# Shaping a nanobody against a DUF2703 protein

The target is a bacterial DUF2703 domain-containing protein. The site is made mostly of loops, along with a few strand residues, and mixes hydrophobic and polar side chains.

Target sequence: MNVKILVLYNNSCPSFEEAMVRIKEVIQENNFSTELTTKLLTSDEEAEKWKFIGSPTILINDKDIDPVDSNVFRLDNCRVYIKEDGNISPIPSKAIIKNALLNN

Starting nanobody: QVQLQESGGGLVQAGGSLRLSCAASERISSIDYMGWYRQAPGKEREFVATISRFGDTYYADSVKGRFTISRDNAKNTVYLQMNSLKPEDTAVYYCAAFVFRSSGVDSYWGQGTQVTVSS

Predicted starting complex, target first:
Amino acid sequence: MNVKILVLYNNSCPSFEEAMVRIKEVIQENNFSTELTTKLLTSDEEAEKWKFIGSPTILINDKDIDPVDSNVFRLDNCRVYIKEDGNISPIPSKAIIKNALLNN
Amino acid sequence: QVQLQESGGGLVQAGGSLRLSCAASERISSIDYMGWYRQAPGKEREFVATISRFGDTYYADSVKGRFTISRDNAKNTVYLQMNSLKPEDTAVYYCAAFVFRSSGVDSYWGQGTQVTVSS
């Protein structure tokens, strides 16, 4: 049974390709069975529809990998992930990705 | 390449307020995230708050409802309004700037400003 991964992104933030590499590395390293797809968003209306808070947004079985309480849905936002040590990153750590896949 | 200068720290009694400022050498409208971190003696540096170039804000749970991060593009400055201060808020507060690039994240740090909250 495949876990669905959907990566939402925009053209204005630079981190989409690195996020895809990291997701694929976690899948391969842990032998997850997944269906990995991507969607380019092109308008603020799409960002509102998808509850997109920044690029890249990663959905595991339709749930955000690292949910936050934000109601700001804007196409050109760059996503931030704040690690336990306070370090800021535009893409989630391998540990975050792995734990999200294990819990689905 | 981005130089950051904090100001506004000091001594304040519990329940009081302070406002920290962070002036940047680059236009803050071009910096993806700016934020505040703090480090108390003997503890690890911890995240306090961050603000995107579009004004979206994020806070550590320990400061939500008491602290407010804001920006003024014309003054090229980010602020941290700290209300209802507690002795536990005592720390050196650092301003940070983050620029997202395809090759990774560049981070820049100020020198820090001391905040001391007396009981």

All structures and binding outcomes here are computational estimates, and none has been measured. Numbering runs sequentially along each chain rather than by an antibody scheme. Mutations are always in the nanobody, and each mutant is compared with the baseline, the best design so far.

## The CDR loops and their target neighbors

CDR3's F100 rests against target P14, C78 and P90, while S102 grazes target P14 and E18. What does F100L+S102Y do?

The mutant scores far below the starting design, which remains the baseline. It cannot be placed reliably on the target. Leucine may cover the hydrophobic patch less well than a ring, but either mutation could be responsible.

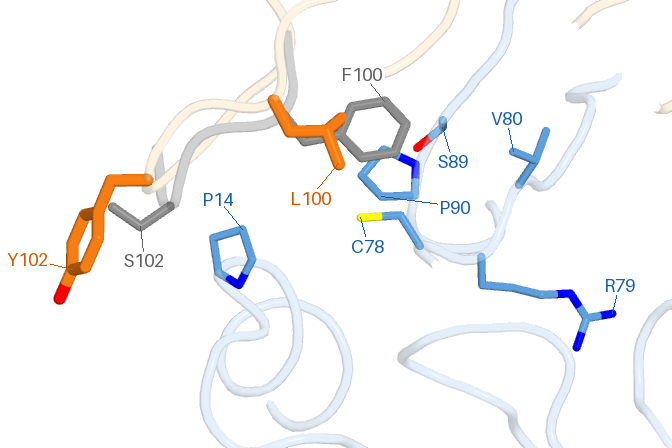
F100L+S102Y near target P14, C78, V80 and P90, with old side chains in gray, new ones in orange and target residues in blue. These views use one predicted model apiece and draw its polar contacts as dashes; only those that persist from model to model count as bonds in the text.

In CDR2, D56 forms a salt bridge with target R74, hydrogen-bonds to target N77 and touches target V72. How does D56N fare?

It scores far above the baseline and replaces it. N56 gives up the salt bridge, keeps the other contacts, and adds hydrogen bonds to target S70 and the V72 backbone. An amide can donate as well as accept hydrogen bonds, which probably suits this loop better than a carboxylate.

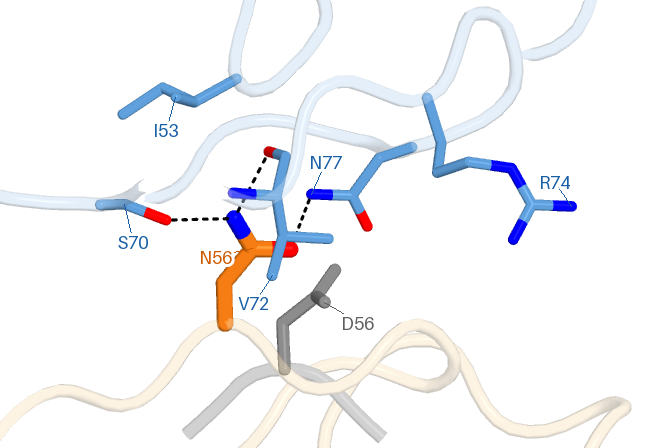
D56N among target S70, V72, R74 and N77.

CDR1's Y33 hydrogen-bonds to the target's C78 backbone and leans on its V80, while the nanobody's S102 skims target P14. What follows from Y33L+S102E?

This pair lands far below the baseline. L33 contacts target V80 and I88, and E102 lies against target P14. Leucine's side chain cannot supply the hydrogen bond, a plausible cost, though the new charge may also matter.

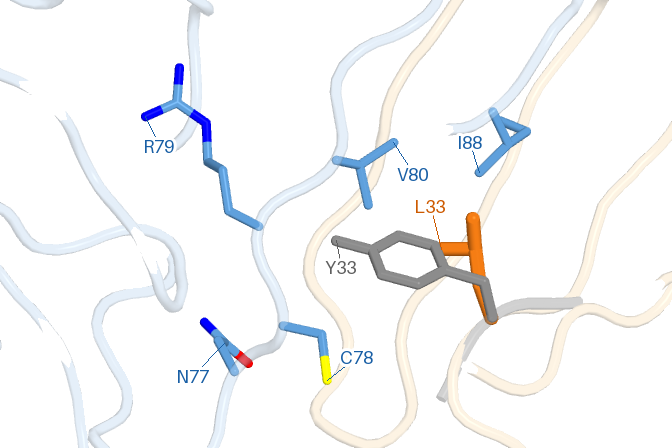
Y33L beside target C78, V80 and I88.

S52 lightly touches target N77, and N56 hydrogen-bonds to target S70, V72 and N77. Where does S52H+N56L stand?

It scores far below the baseline, with no dependable model of the complex. Leucine removes the amide, and histidine may crowd the same target loop.

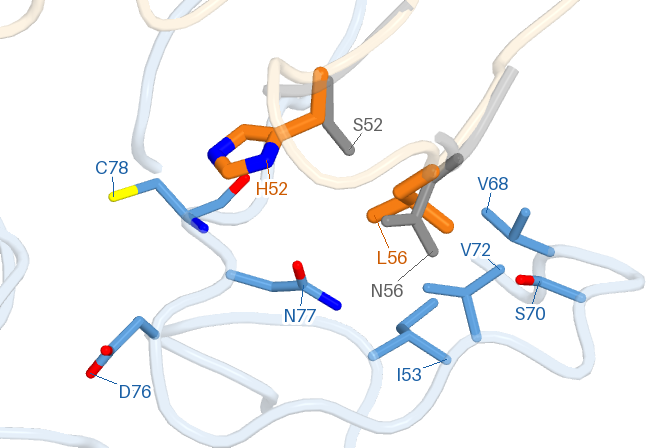
S52H+N56L with target S70, V72, D76 and N77.

F54 lies across target R74, D76 and N77. What happens with F54E?

The mutant falls far below the baseline, and its placement is uncertain. Although glutamate could in principle pair with target R74, losing the flat ring and bringing negative charge near target D76 probably cost more.

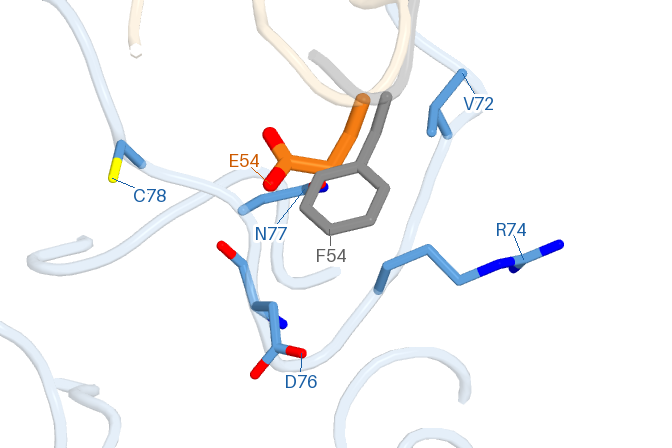
F54E facing target R74, D76 and N77.

T50 just reaches target I88, while F100 covers target P14, C78, V80 and P90. How does T50F+F100R compare?

It comes in far below the baseline and yields no trustworthy binding geometry. Arginine's charge may be unwelcome on the hydrophobic patch, or F50 may be too bulky.

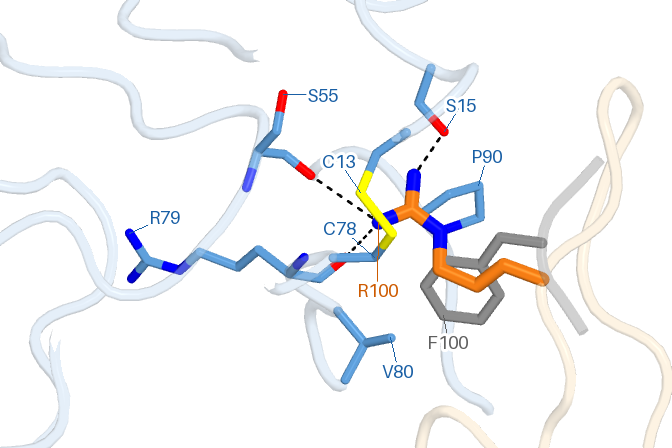
F100R near target C78, V80 and P90.

Y33 offers its hydroxyl to the target's C78 backbone, next to the patch under the nanobody's F100. What is the effect of Y33F+F100N?

The result is far below the baseline. F33 touches target C78, R79, V80 and I88, while N100 keeps target P14 and P90 and hydrogen-bonds to target S15. The nanobody's D32 and T50 also settle against target C78 and I88, respectively. These gains apparently cannot offset losing the hydroxyl at 33, the ring at 100, or both.

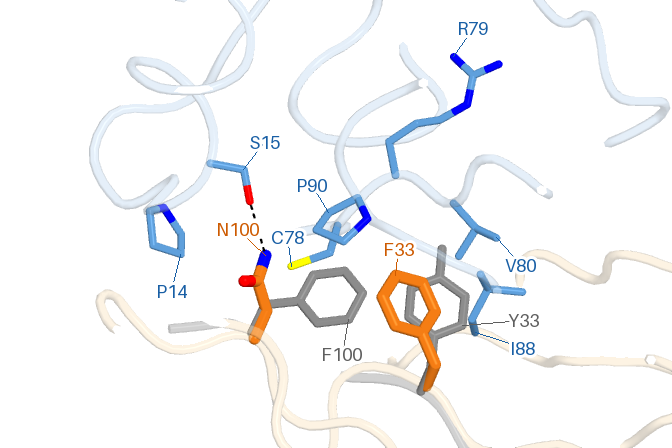
Y33F+F100N with target P14, S15, C78, V80 and P90.

## Around target V68, V80 and I88, and out to P14

The nanobody's Y58 sits against target V68 and V80. What does Y58K bring?

It scores far below the baseline. K58 forms a salt bridge with target D66 and touches target I82, and Y33 gains contact with target C78. Lysine no longer covers the valines, however, suggesting that tyrosine's fit there is worth more than the charge pair.

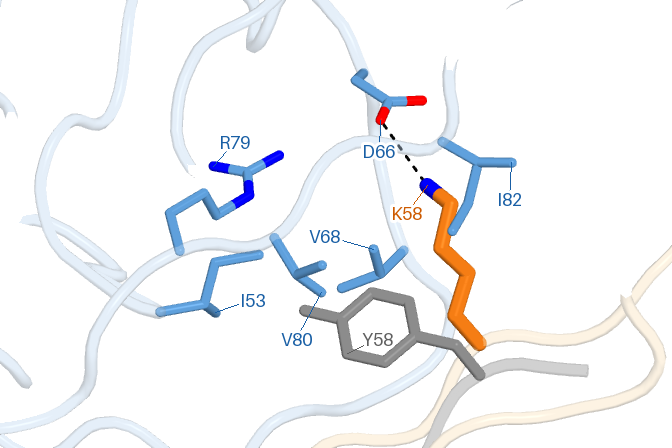
Y58K among target D66, V68, V80 and I82.

N56 hydrogen-bonds into the target loop, and CDR3's F98 rests on target I88. How does N56S+F98V turn out?

This mutant scores below the baseline. V98 still meets target I88, but S56 only brushes target S70, V72 and N77. Serine is probably too short to reproduce the amide's bonds, though the smaller residue at 98 may contribute.

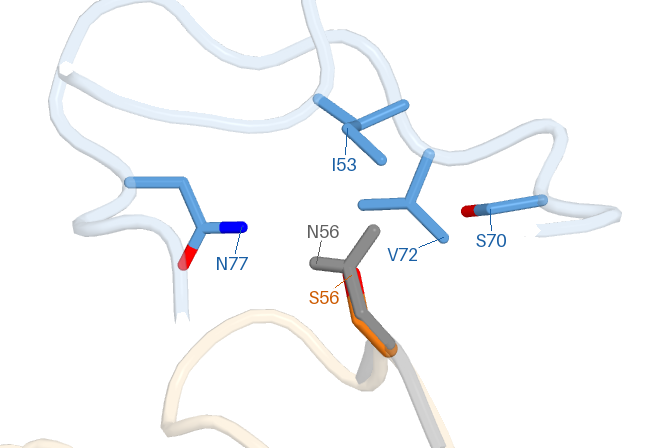
N56S beside target S70, V72 and N77.

With N56 bonded to that loop and Y58 over target V68 and V80, what comes of exchanging them in N56Y+Y58N?

The exchange drops far below the baseline, leaving no reliable arrangement to inspect. A likely reading is that the polar loop suits an amide and the valines suit a ring, and the swap disturbs one or both matches.

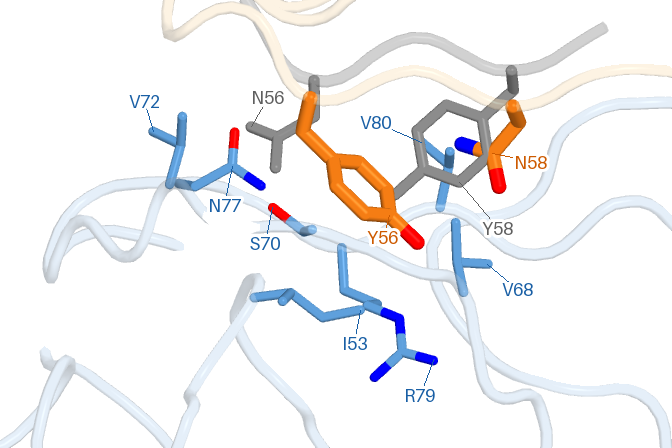
N56Y+Y58N near target V68, S70, V72, N77 and V80.

Y58 covers the target valines, and F98 contacts target I88. What about Y58W+F98I?

It scores far below the baseline. W58 retains the valine contacts and Y33 gains contact with target C78, but I98 scarcely reaches target I88. Tryptophan's bulk or the missing ring at 98 could be at fault, although the contacts hardly explain so large a drop.

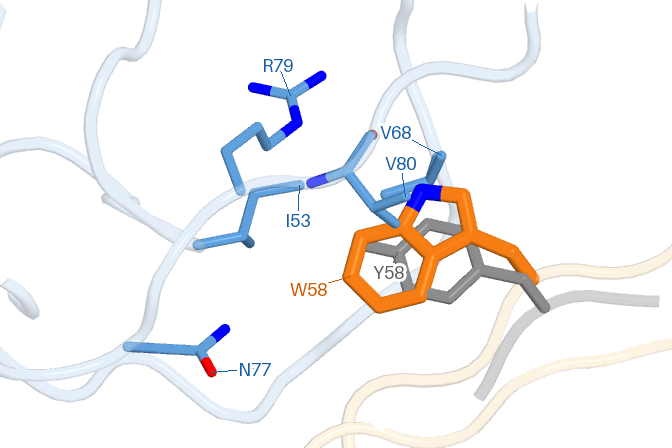
Y58W with target I53, V68 and V80.

CDR3's R101 makes only glancing contact with target P14. Does R101N matter?

It does, scoring below the baseline. N101 touches target P14 just as lightly, and Y33 gains contact with target C78, so the contacts leave this loss unexplained.

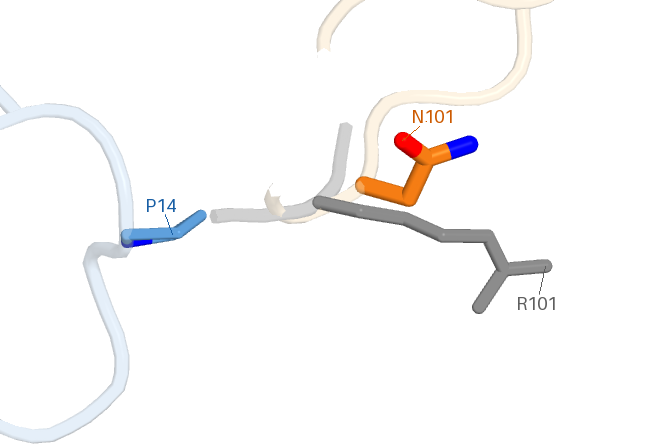
R101N next to target P14.

G55 grazes target V72, close to where Y58 meets target V68 and V80. Where does G55A+Y58L land?

The pair ends up below the baseline. A55 still only grazes its neighbor, L58 touches target V68 and I82 but loses V80, and Y33 gains a hydrogen bond to target N77. Leucine may be an incomplete substitute for the ring, or alanine may constrain CDR2.

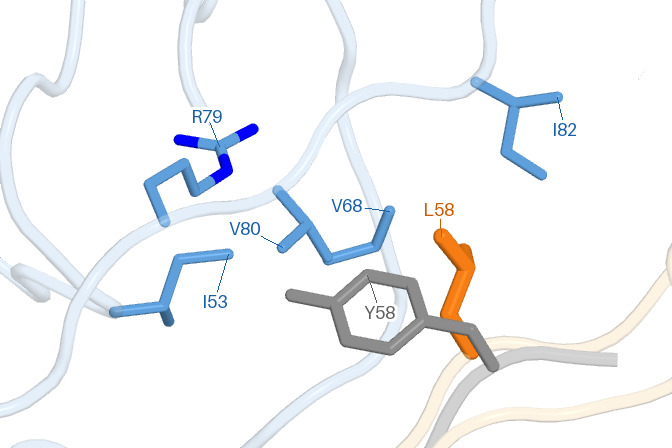
Y58L beside target V68, V80 and I82.

## The CDR3 flanks and the center of the site

F98 lies against target I88, and V105 against target P90. What results from F98Y+V105T?

The mutant scores above the baseline, and both mutations are carried forward with D56N. Y98 keeps the contact with target I88, while T105 only skims target P90. Added hydroxyls may suit a partly exposed edge, but the contacts do not explain the gain, and neither mutation can be credited alone.

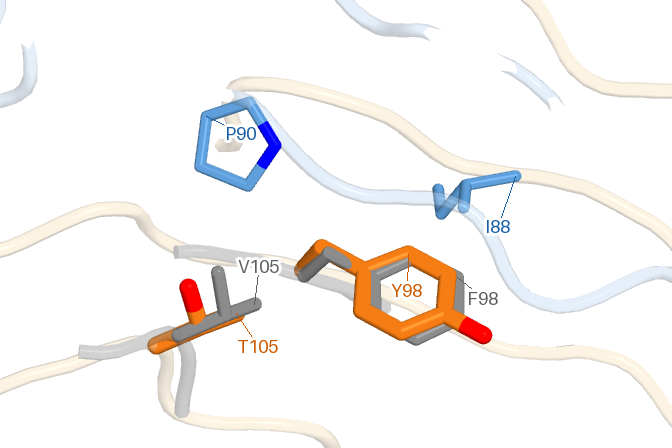
F98Y+V105T with target I88 and P90.

S52 sits just within reach of target N77. What does S52T, an added methyl group, do?

It puts the design far below the baseline. T52 hydrogen-bonds to target N77, but Y33, now pressed against target C78 and R79, shifts its backbone hydrogen bond from the former to the latter. Framework Y37 loses its bond to the target's G86 backbone, and Y98 loses target I88. The branched side chain seems to nudge the whole interface out of position.

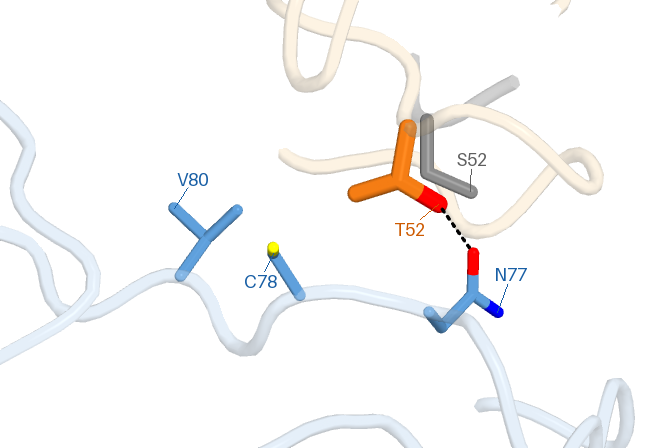
S52T near target N77, C78 and V80.

D32 brushes target C78, and S102 has similarly faint contact with target P14. How does D32N+S102W perform?

It scores above the baseline and takes its place. N32 remains marginal to the interface, while W102 spreads over target S12, C13 and P14. The broad indole is a plausible source of the gain, though removing the charge at 32 may also help.

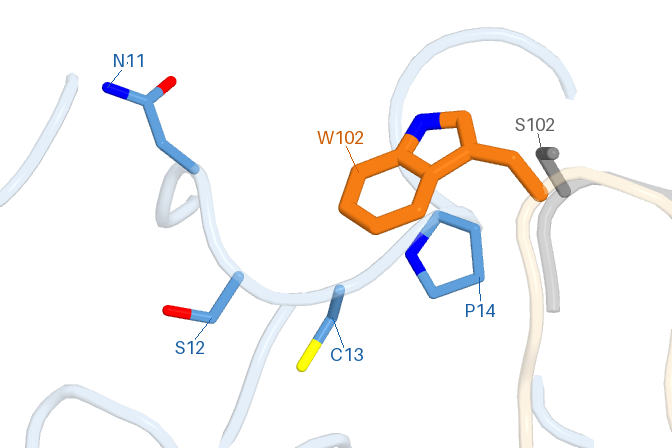
S102W alongside target N11, S12, C13 and P14.

Y33 bonds to the target's C78 backbone and touches its V80, while the nanobody's Y58 now spans target V68, V80 and I82. What happens with Y33V+Y58E?

This mutant scores far below the baseline, and no credible complex emerges. Removing both rings probably uncovers hydrophobic surface around target V80, and valine cannot replace the hydroxyl's bond.

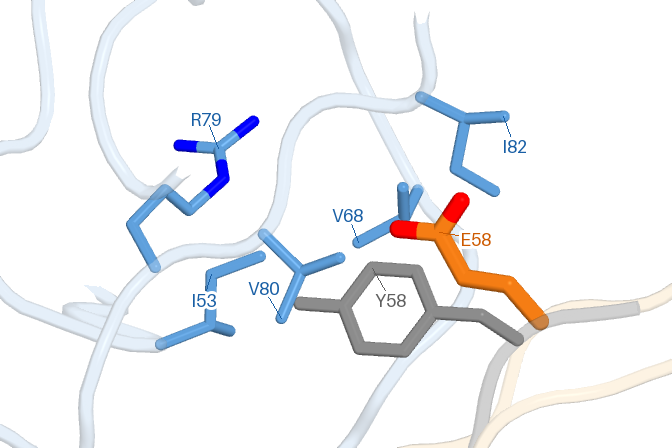
Y58E facing target V68, V80 and I82.

R53 lightly contacts target D76 and N77, and F100 covers target P14, C78, V80 and P90. How does R53H+F100M fare?

It falls far below the baseline, with the nanobody's position unresolved. Flexible methionine may fit the patch less well than a ring, or arginine's charge may be useful near target D76.

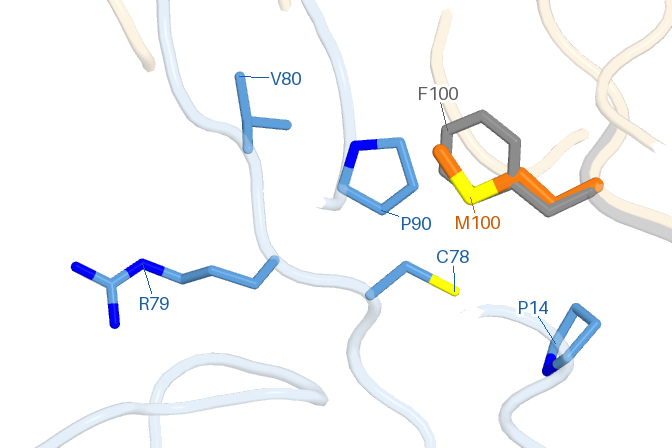
F100M among target P14, C78, V80 and P90.

## The interface as a whole

The best design carries D32N+D56N+F98Y+S102W+V105T. It scores far above the starting nanobody, and its interface is predicted with confidence.

Final sequence: QVQLQESGGGLVQAGGSLRLSCAASERISSINYMGWYRQAPGKEREFVATISRFGNTYYADSVKGRFTISRDNAKNTVYLQMNSLKPEDTAVYYCAAYVFRWSGTDSYWGQGTQVTVSS

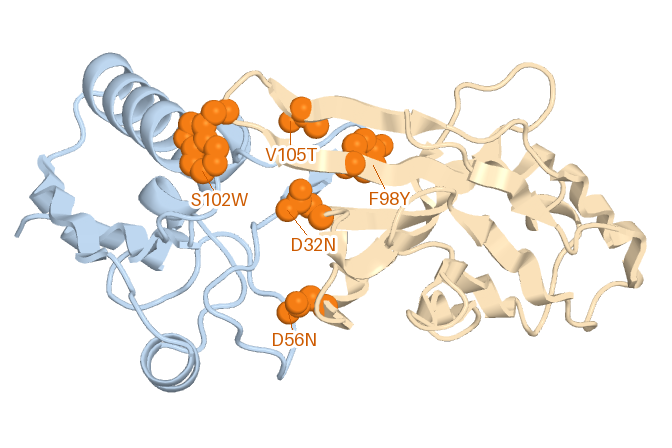
The whole final complex, with the target in pale blue, the nanobody in pale orange and side chains that differ from the start as orange spheres.

The predictions favor aromatic side chains over the target's hydrophobic surface: Y33 on target V80 with its hydroxyl bonded to the C78 backbone, Y58 across target V68, V80 and I82, and F100 over target P14, C78, V80 and P90. Along the target loop from S70 to N77, they favor the ring of F54 and a neutral amide at 56, the only gain traced to a single mutation.

Around this core, the nanobody's F47, T50 and Y98 meet target I88, and W102 extends the interface to target S12 and C13. Support for Y98 and W102 comes only from paired mutations.

The predictions argue against charged replacements for the rings at 54 and 58, aspartate at 56, extra bulk at 52 and asparagine at 101. Replacing Y33 or F100 also looks unfavorable, though every such mutant carries a second change. A new salt bridge or hydrogen bond is not expected to strengthen binding here if it displaces these contacts.